Nanobody substitutions against a Streptomyces nucleotidyltransferase domain

The target is a nucleotidyltransferase domain-containing protein from Streptomyces, possibly just one domain of it. The site spans strands and neighboring helices, and it mixes basic, acidic and hydrophobic side chains.

Target sequence: MMDMRSLITLLRETASSEFLDSFWVVYLFGSARGGLRADSDVDLILVYGCGREEMARRFRLNACRRAWDAYGVQLDITLLNKEEEEDVGFVARERAVLILGSSESLTR

Starting nanobody (VHH): EVQLVESGGRLVRTGGSLRLSCAASGLTFRIYEMSWFRQAPGKEREVVADIFASGRTTWHADFVKGRFTISRDNAKNTVYLQMNSLKPEDTAVYYCARQGGSSLGGAHHWGQGTQVTVSS

Co-folded model of the target and the binder:
């Protein structure tokens, strides 16, 4: 079963290759906030910089494939650019927990 | 529970037009990327078009580019596929899907489908 450290490592490697120097941040929400479980999806939110939609789609495809291939875990990744998240407020509404981000996201 | 219900599929002639609709419930629709997929008998399901949460950014597969247009109305929790210049090879069951996991893998993230048949 995948643990939180393994999840963070997988996501960081995938996001770093897709976004390079661009802004990105990943949050965890749903039941996985209380711990990862093998019998349920892991609910994630990626917030990324506007204009990076293709990178975000590739990130989701690659992260989901890697999690399944390595751990048999299904990720459910919601993609919102910064403007969409500011408009919707989904992170706050779901009480999502920040688990990693780019260097730029960490200076905010 | 999440429900996606497609409608609007019917028999049309080559060169005709058709608009598909997908009504969504049981989710916060406006935050999700939505997609149209299609599956012809004996073939794999394939992505036709995607639309991001705000509706401002879309993607279309090359085989439909210029002919089909995905759109959404977040106030009505509905995603649309406008299909123009239809060809017999567009004959398929069309599915609406919420994106989030594997592009084809989410159980219960698909609608029941609506049949489009294009006659020569």

Residues are numbered sequentially along each chain, not by an antibody scheme. Every structure and every verdict on binding here comes from computation, with no experiment behind it. Each variant is made from and compared with the current lead, the best design so far, beginning with the starting nanobody.

1. Problem: What does G105L do in the binder's CDR3 loop? Solution: It is predicted to be tolerated, with no real gain, and the current lead stays. Neither glycine nor leucine keeps a steady contact with the target, so the added hydrophobic surface seems to go unused.

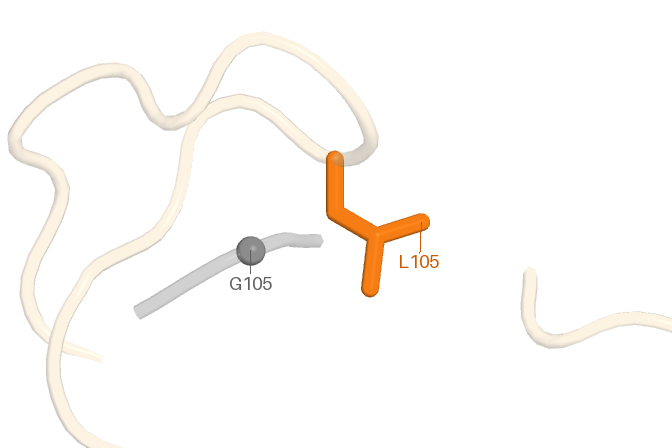
G105L, old side chain gray and new orange, with no target residue (blue in close-ups) near enough to draw. These views use one predicted model apiece and draw its polar contacts as dashes; the text follows the consensus of the predictions, so the two can differ.

2. Problem: How does R56S in CDR2 fare? Solution: The variant underperforms in silico and is dropped. Binder R56 forms a salt bridge with target E83, which a short, neutral serine cannot replace. That loss is the likely cause, although the variant's own pose is uncertain.

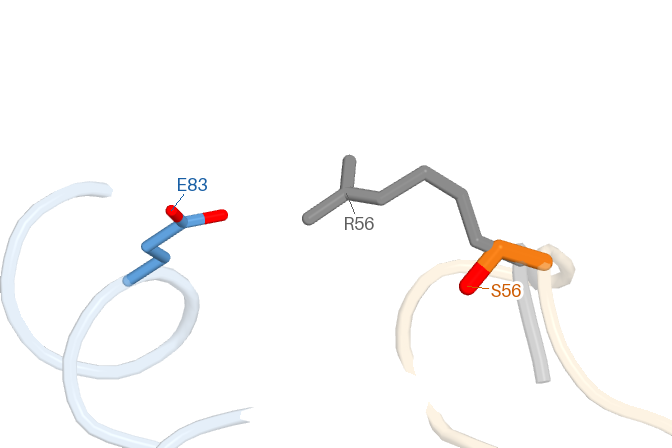
R56S beside target E83.

3. Problem: What follows from F52L in CDR2? Solution: Binding is less likely, by the model, so F52 stays. Its ring rests against target E53 and R57, whereas the leucine variant cannot be placed reliably. A flat aromatic face may cover these long side chains better than a branched one.

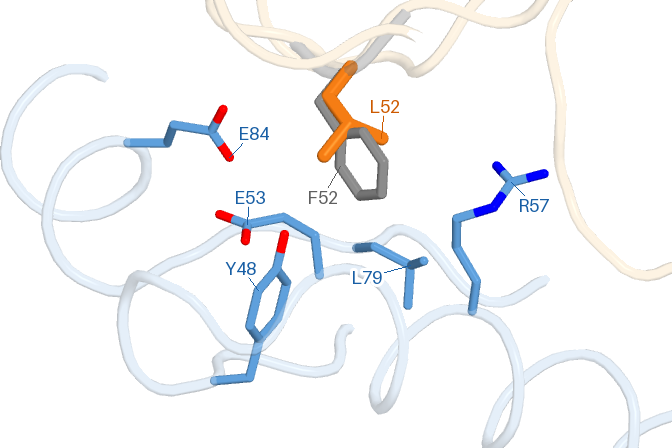
F52L among target Y48, E53, R57, L79 and E84.

4. Problem: What is the effect of G100W in CDR3? Solution: It is expected to hurt and is not kept. Binder G100 makes a backbone-to-backbone hydrogen bond with I77 in a target strand. With tryptophan, no dependable pose emerges, perhaps because its bulk prevents that close approach.

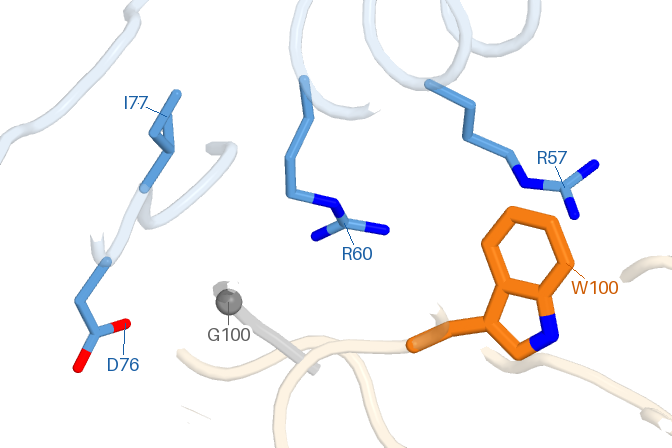
G100W laid onto the earlier pose, with target R57, R60, D76 and I77.

5. Problem: How does G100I+G101D in CDR3 compare? Solution: The pair is predicted to be damaging, and both glycines stay. Binder G100 bonds to the backbone of target I77, while binder G101 grazes target R60, C64 and L75. The variant's placement is unclear. Crowding or lost backbone freedom at either position could be responsible.

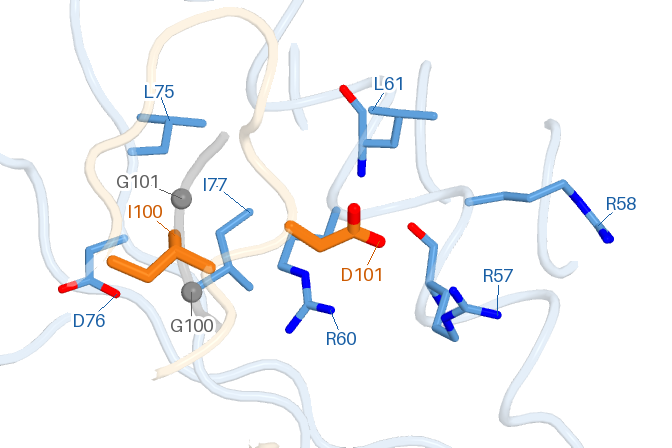
G100I+G101D laid onto the earlier pose, with target residues including R60, L75 and I77.

6. Problem: What comes of Y32K+G101R, spanning CDR1 and CDR3? Solution: This variant is less likely to bind, by the model, and is set aside. In the current lead, Y32 lies against target T78 and G101 skims the target surface. Long, positive side chains may fit poorly here, but the new contacts are uncertain and neither substitution is isolated.

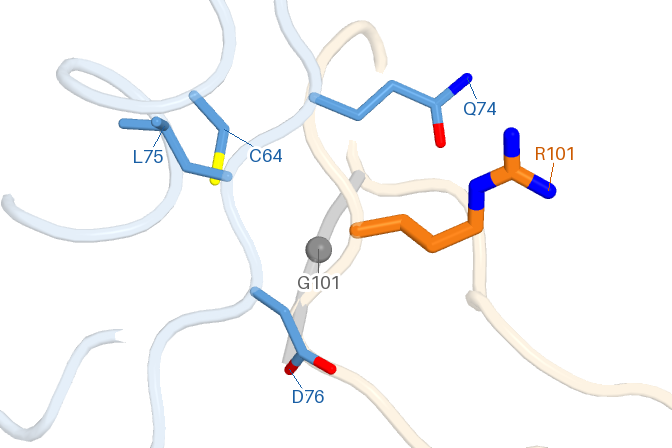
G101R with target C64, Q74, L75 and D76.

7. Problem: What does F52K+S54K do to CDR2? Solution: It underperforms in silico and is discarded. The binder loses the ring that covers target E53 and R57, along with the hydroxyl that bonds to target E84. Lysines could in principle pair with those glutamates, yet no trustworthy pose results, suggesting that opposite charge alone is insufficient.

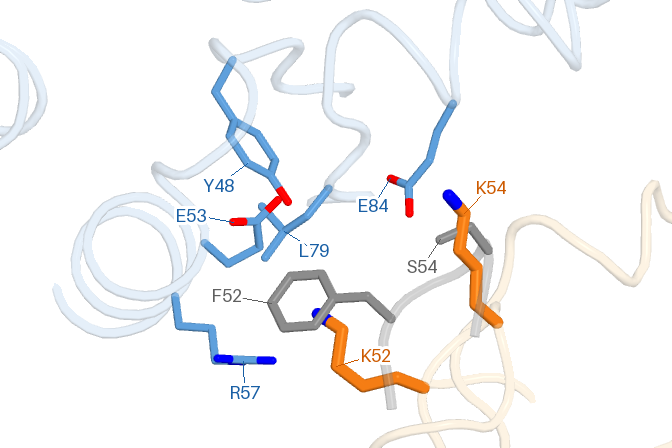
F52K+S54K with target Y48, E53, R57, L79 and E84.

8. Problem: How does the design respond to D50H in CDR2? Solution: The substitution is expected to hurt, so D50 stays. This binder aspartate forms a salt bridge with target R57. Histidine is larger and lacks the negative charge, which probably explains why the variant finds no settled position.

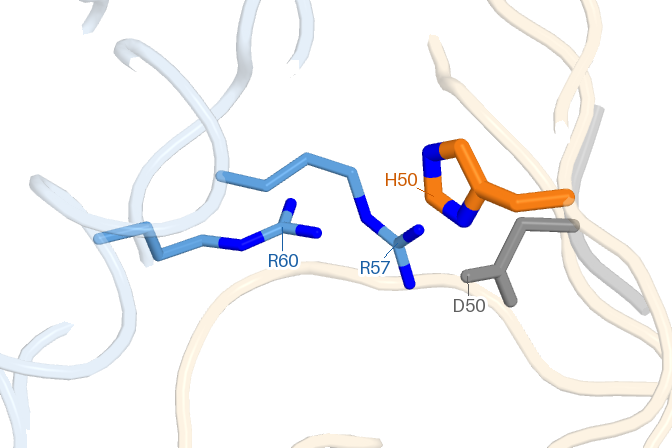
D50H with target R57 and R60.

9. Problem: What happens with T57K+R98H, in CDR2 and CDR3? Solution: The combination is predicted to be damaging and is left behind. Binder T57 sits against target E53, and binder R98 forms a salt bridge with target D76. A shorter, mostly neutral histidine would struggle to keep that bridge, but with paired substitutions and an unreliable pose, the cause stays open.

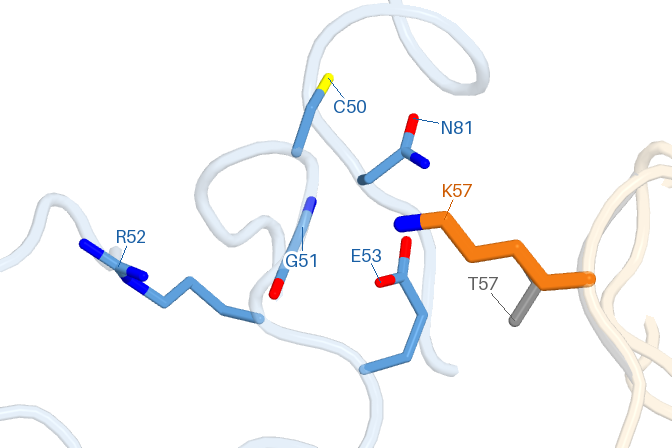
T57K laid onto the earlier pose, with target residues including R52, E53 and N81.

10. Problem: What does S102F change in CDR3? Solution: The variant is about as likely to bind, by the model, and is not adopted. Serine only brushes target C64, while phenylalanine lies against target C64, R65 and W68. The contacts do not explain why this broader packing earns nothing.

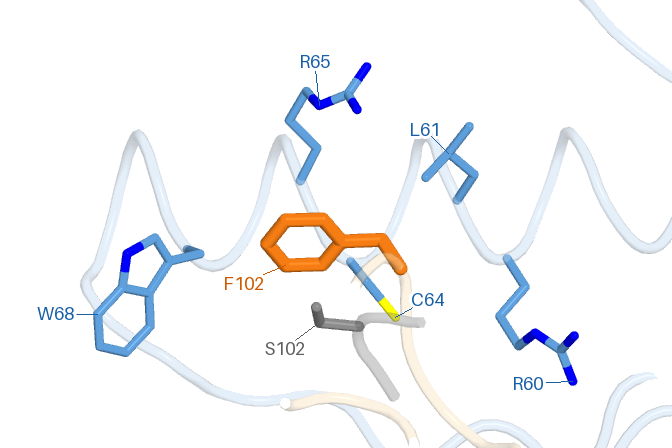
S102F with target R60, L61, C64, R65 and W68.

11. Problem: How does H108M in CDR3 fare? Solution: It outperforms the current lead in silico and takes its place. Histidine has no lasting contact with the target, whereas methionine settles against target Q74 and D76. Its flexible, uncharged side chain plausibly adapts to this polar surface and extends the interface.

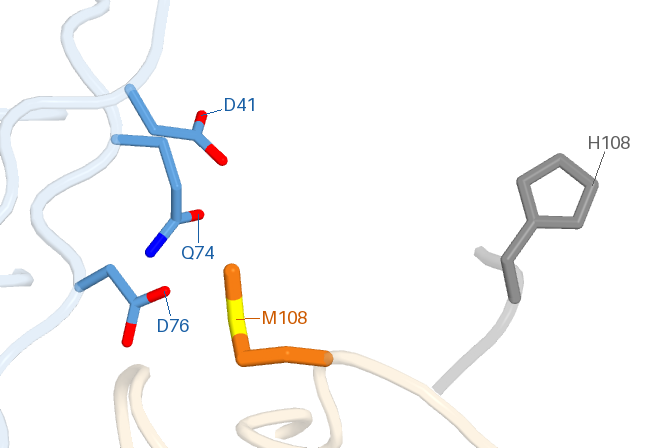
H108M, the old binder laid onto the new pose, with target D41, Q74 and D76.

12. Problem: What is the effect of Y32H in CDR1? Solution: It is predicted to be advantageous and joins M108 in the current lead. By this stage the tyrosine makes only glancing contact with target T78, and histidine does the same. The ring is smaller, but the contacts offer no reason for the gain.

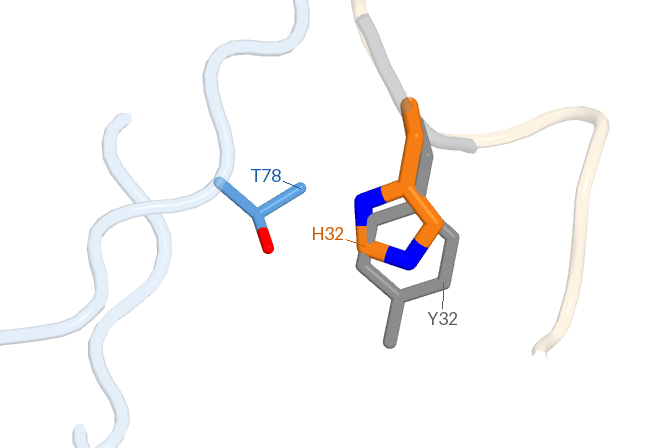
Y32H beside target T78.

13. Problem: What comes of R30S+S102A, in CDR1 and CDR3? Solution: The pair is expected to help, and both substitutions are carried forward. Binder position 30 goes from packing against target V88 to grazing it, while position 102 trades a faint touch on target Q74 for packing against target L61. Binder T28 also gains contact with target F90, and binder I31 with target L80. Better hydrophobic packing is a reasonable explanation, though neither substitution can be credited alone.

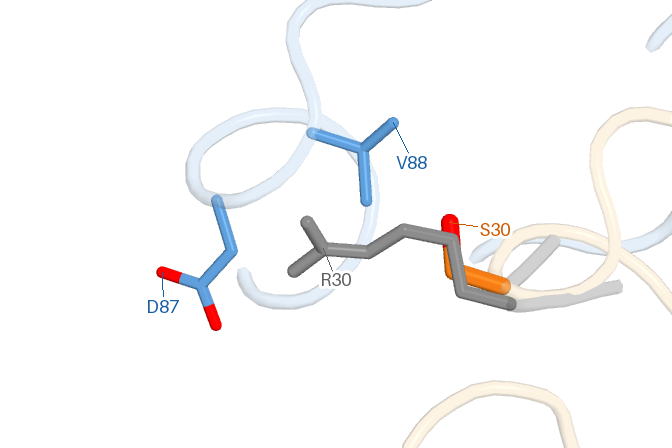
R30S with target D87 and V88.

14. Problem: How does S30F in CDR1 compare? Solution: It performs about the same in silico, so S30 stays. Phenylalanine packs against target V88, which serine hardly reaches, but binder I31 loses its contacts with target L80 and V88. The gain and the losses may cancel.

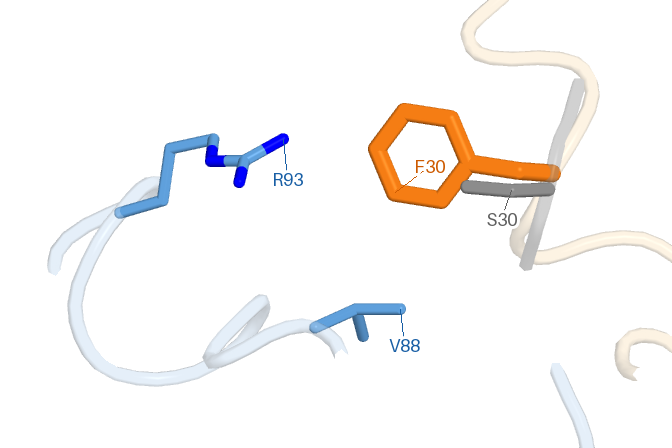
S30F with target V88 and R93.

15. Problem: What follows from Q99Y in CDR3? Solution: The variant is far less likely to bind, by the model, and is dropped. Binder Q99 only lightly touches target R60, yet with tyrosine the complex has no credible pose. So faint a contact does not explain so large a loss, though a rigid ring might disturb the loop.

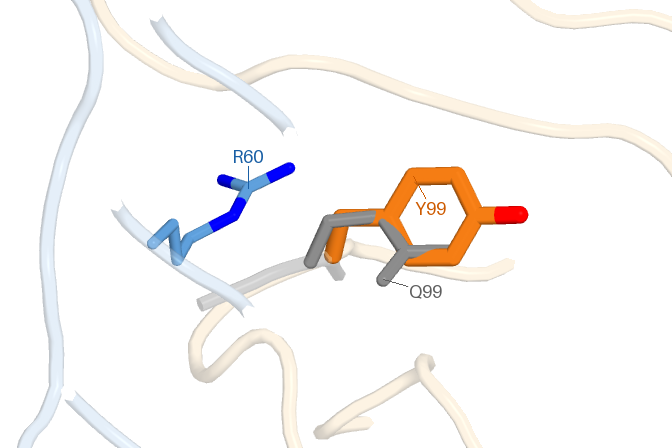
Q99Y beside target R60.

16. Problem: What does A102S+M108D do in CDR3? Solution: It is predicted to be severely damaging and is not kept. The substitutions replace the side chains resting on target L61 and on target Q74 and D76, leaving the pose unresolved. Earlier leads accommodate S102, so repulsion between binder D108 and target D76 is the likelier cause, although M108D is not tested alone.

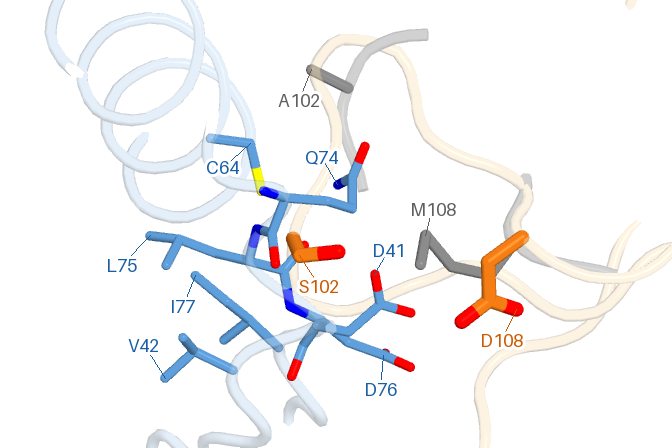
A102S+M108D laid onto the earlier pose, with target residues including D41, C64, Q74 and D76.

17. Problem: How does the design respond to G101L in CDR3? Solution: It underperforms in silico by a wide margin, and glycine stays. Binder G101 skims target R60, C64, Q74 and L75, while the leucine variant cannot be positioned with confidence. The loop may need glycine's small size or flexibility, which would also fit the paired variants carrying aspartate or arginine here.

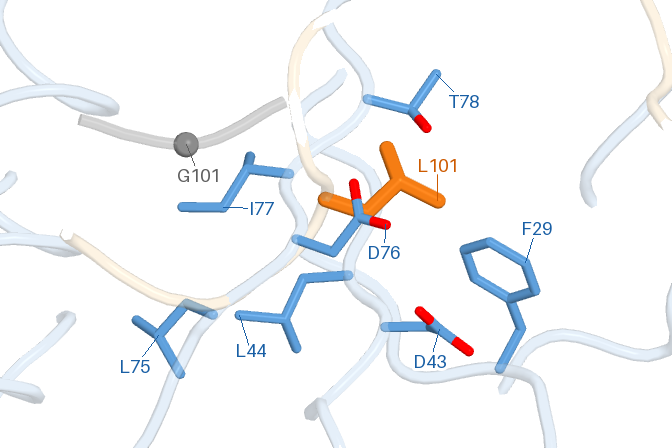
G101L laid onto the earlier pose, with target residues including L75, D76, I77 and T78.

18. Problem: What happens with S54A in CDR2? Solution: It is expected to hurt, so serine stays. Alanine keeps the backbone hydrogen bond and packing with target E84 but loses the side-chain hydrogen bond, and binder T28 loses contact with target F90. A methyl group beside a carboxylate, with no hydroxyl to bond to it, may be a poor match.

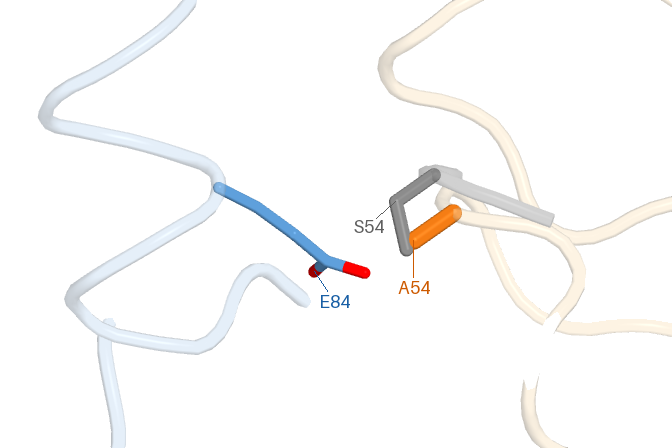
S54A beside target E84.

19. Problem: What does S54G do at the same position? Solution: It is predicted to be tolerated, without displacing the current lead. Glycine keeps only the backbone hydrogen bond to target E84, so the serine hydroxyl appears dispensable. Glycine's flexibility may compensate for its loss in a way that alanine cannot.

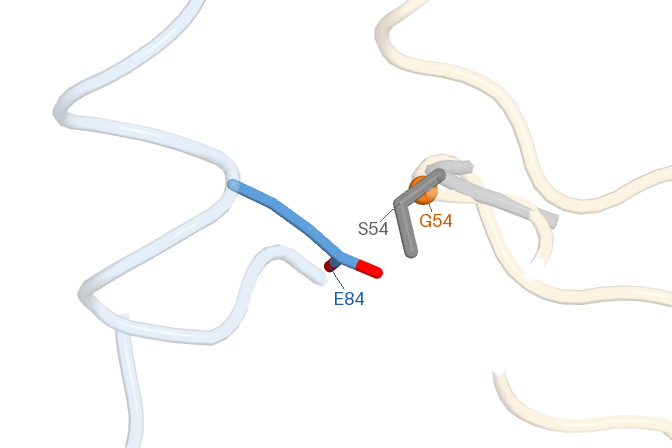
S54G beside target E84.

The best design overall is variant 13, which carries R30S+Y32H+S102A+H108M. By the model, it is far more likely to bind than the starting nanobody, and its interface is predicted with confidence.

Final sequence: EVQLVESGGRLVRTGGSLRLSCAASGLTFSIHEMSWFRQAPGKEREVVADIFASGRTTWHADFVKGRFTISRDNAKNTVYLQMNSLKPEDTAVYYCARQGGASLGGAMHWGQGTQVTVSS

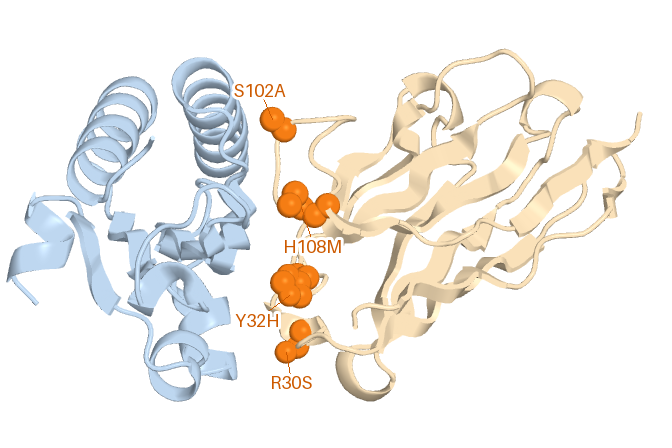
The final complex, target pale blue and binder pale orange, with side chains that differ from the start as orange spheres.

The predictions favor a binder that matches this target's charges: acidic E33 facing target R57 and R60, acidic D50 facing target R57, and arginines at 56 and 98 facing target E83 and D76, respectively. In CDR2 they also favor an aromatic ring at 52 against target E53, R57 and L79, and serine or glycine at 54, whose backbone bonds to target E84.

Around these, the favored packing comes from uncharged side chains. Binder T28 meets target F90, and binder I31 covers target T78, L80, V88 and F90. Binder T57 rests on target E53, binder A102 on target L61, and binder M108 on target Q74 and D76. Histidine is preferred to tyrosine at binder position 32, for unclear reasons.

In CDR3, the predictions favor keeping Q99, G100 and G101, where the binder's backbone meets target I77. They argue against bulk in that stretch, against removing salt bridges, and probably against negative charge at binder position 108. Large hydrophobic side chains at binder positions 30, 102 and 105 bring no predicted benefit.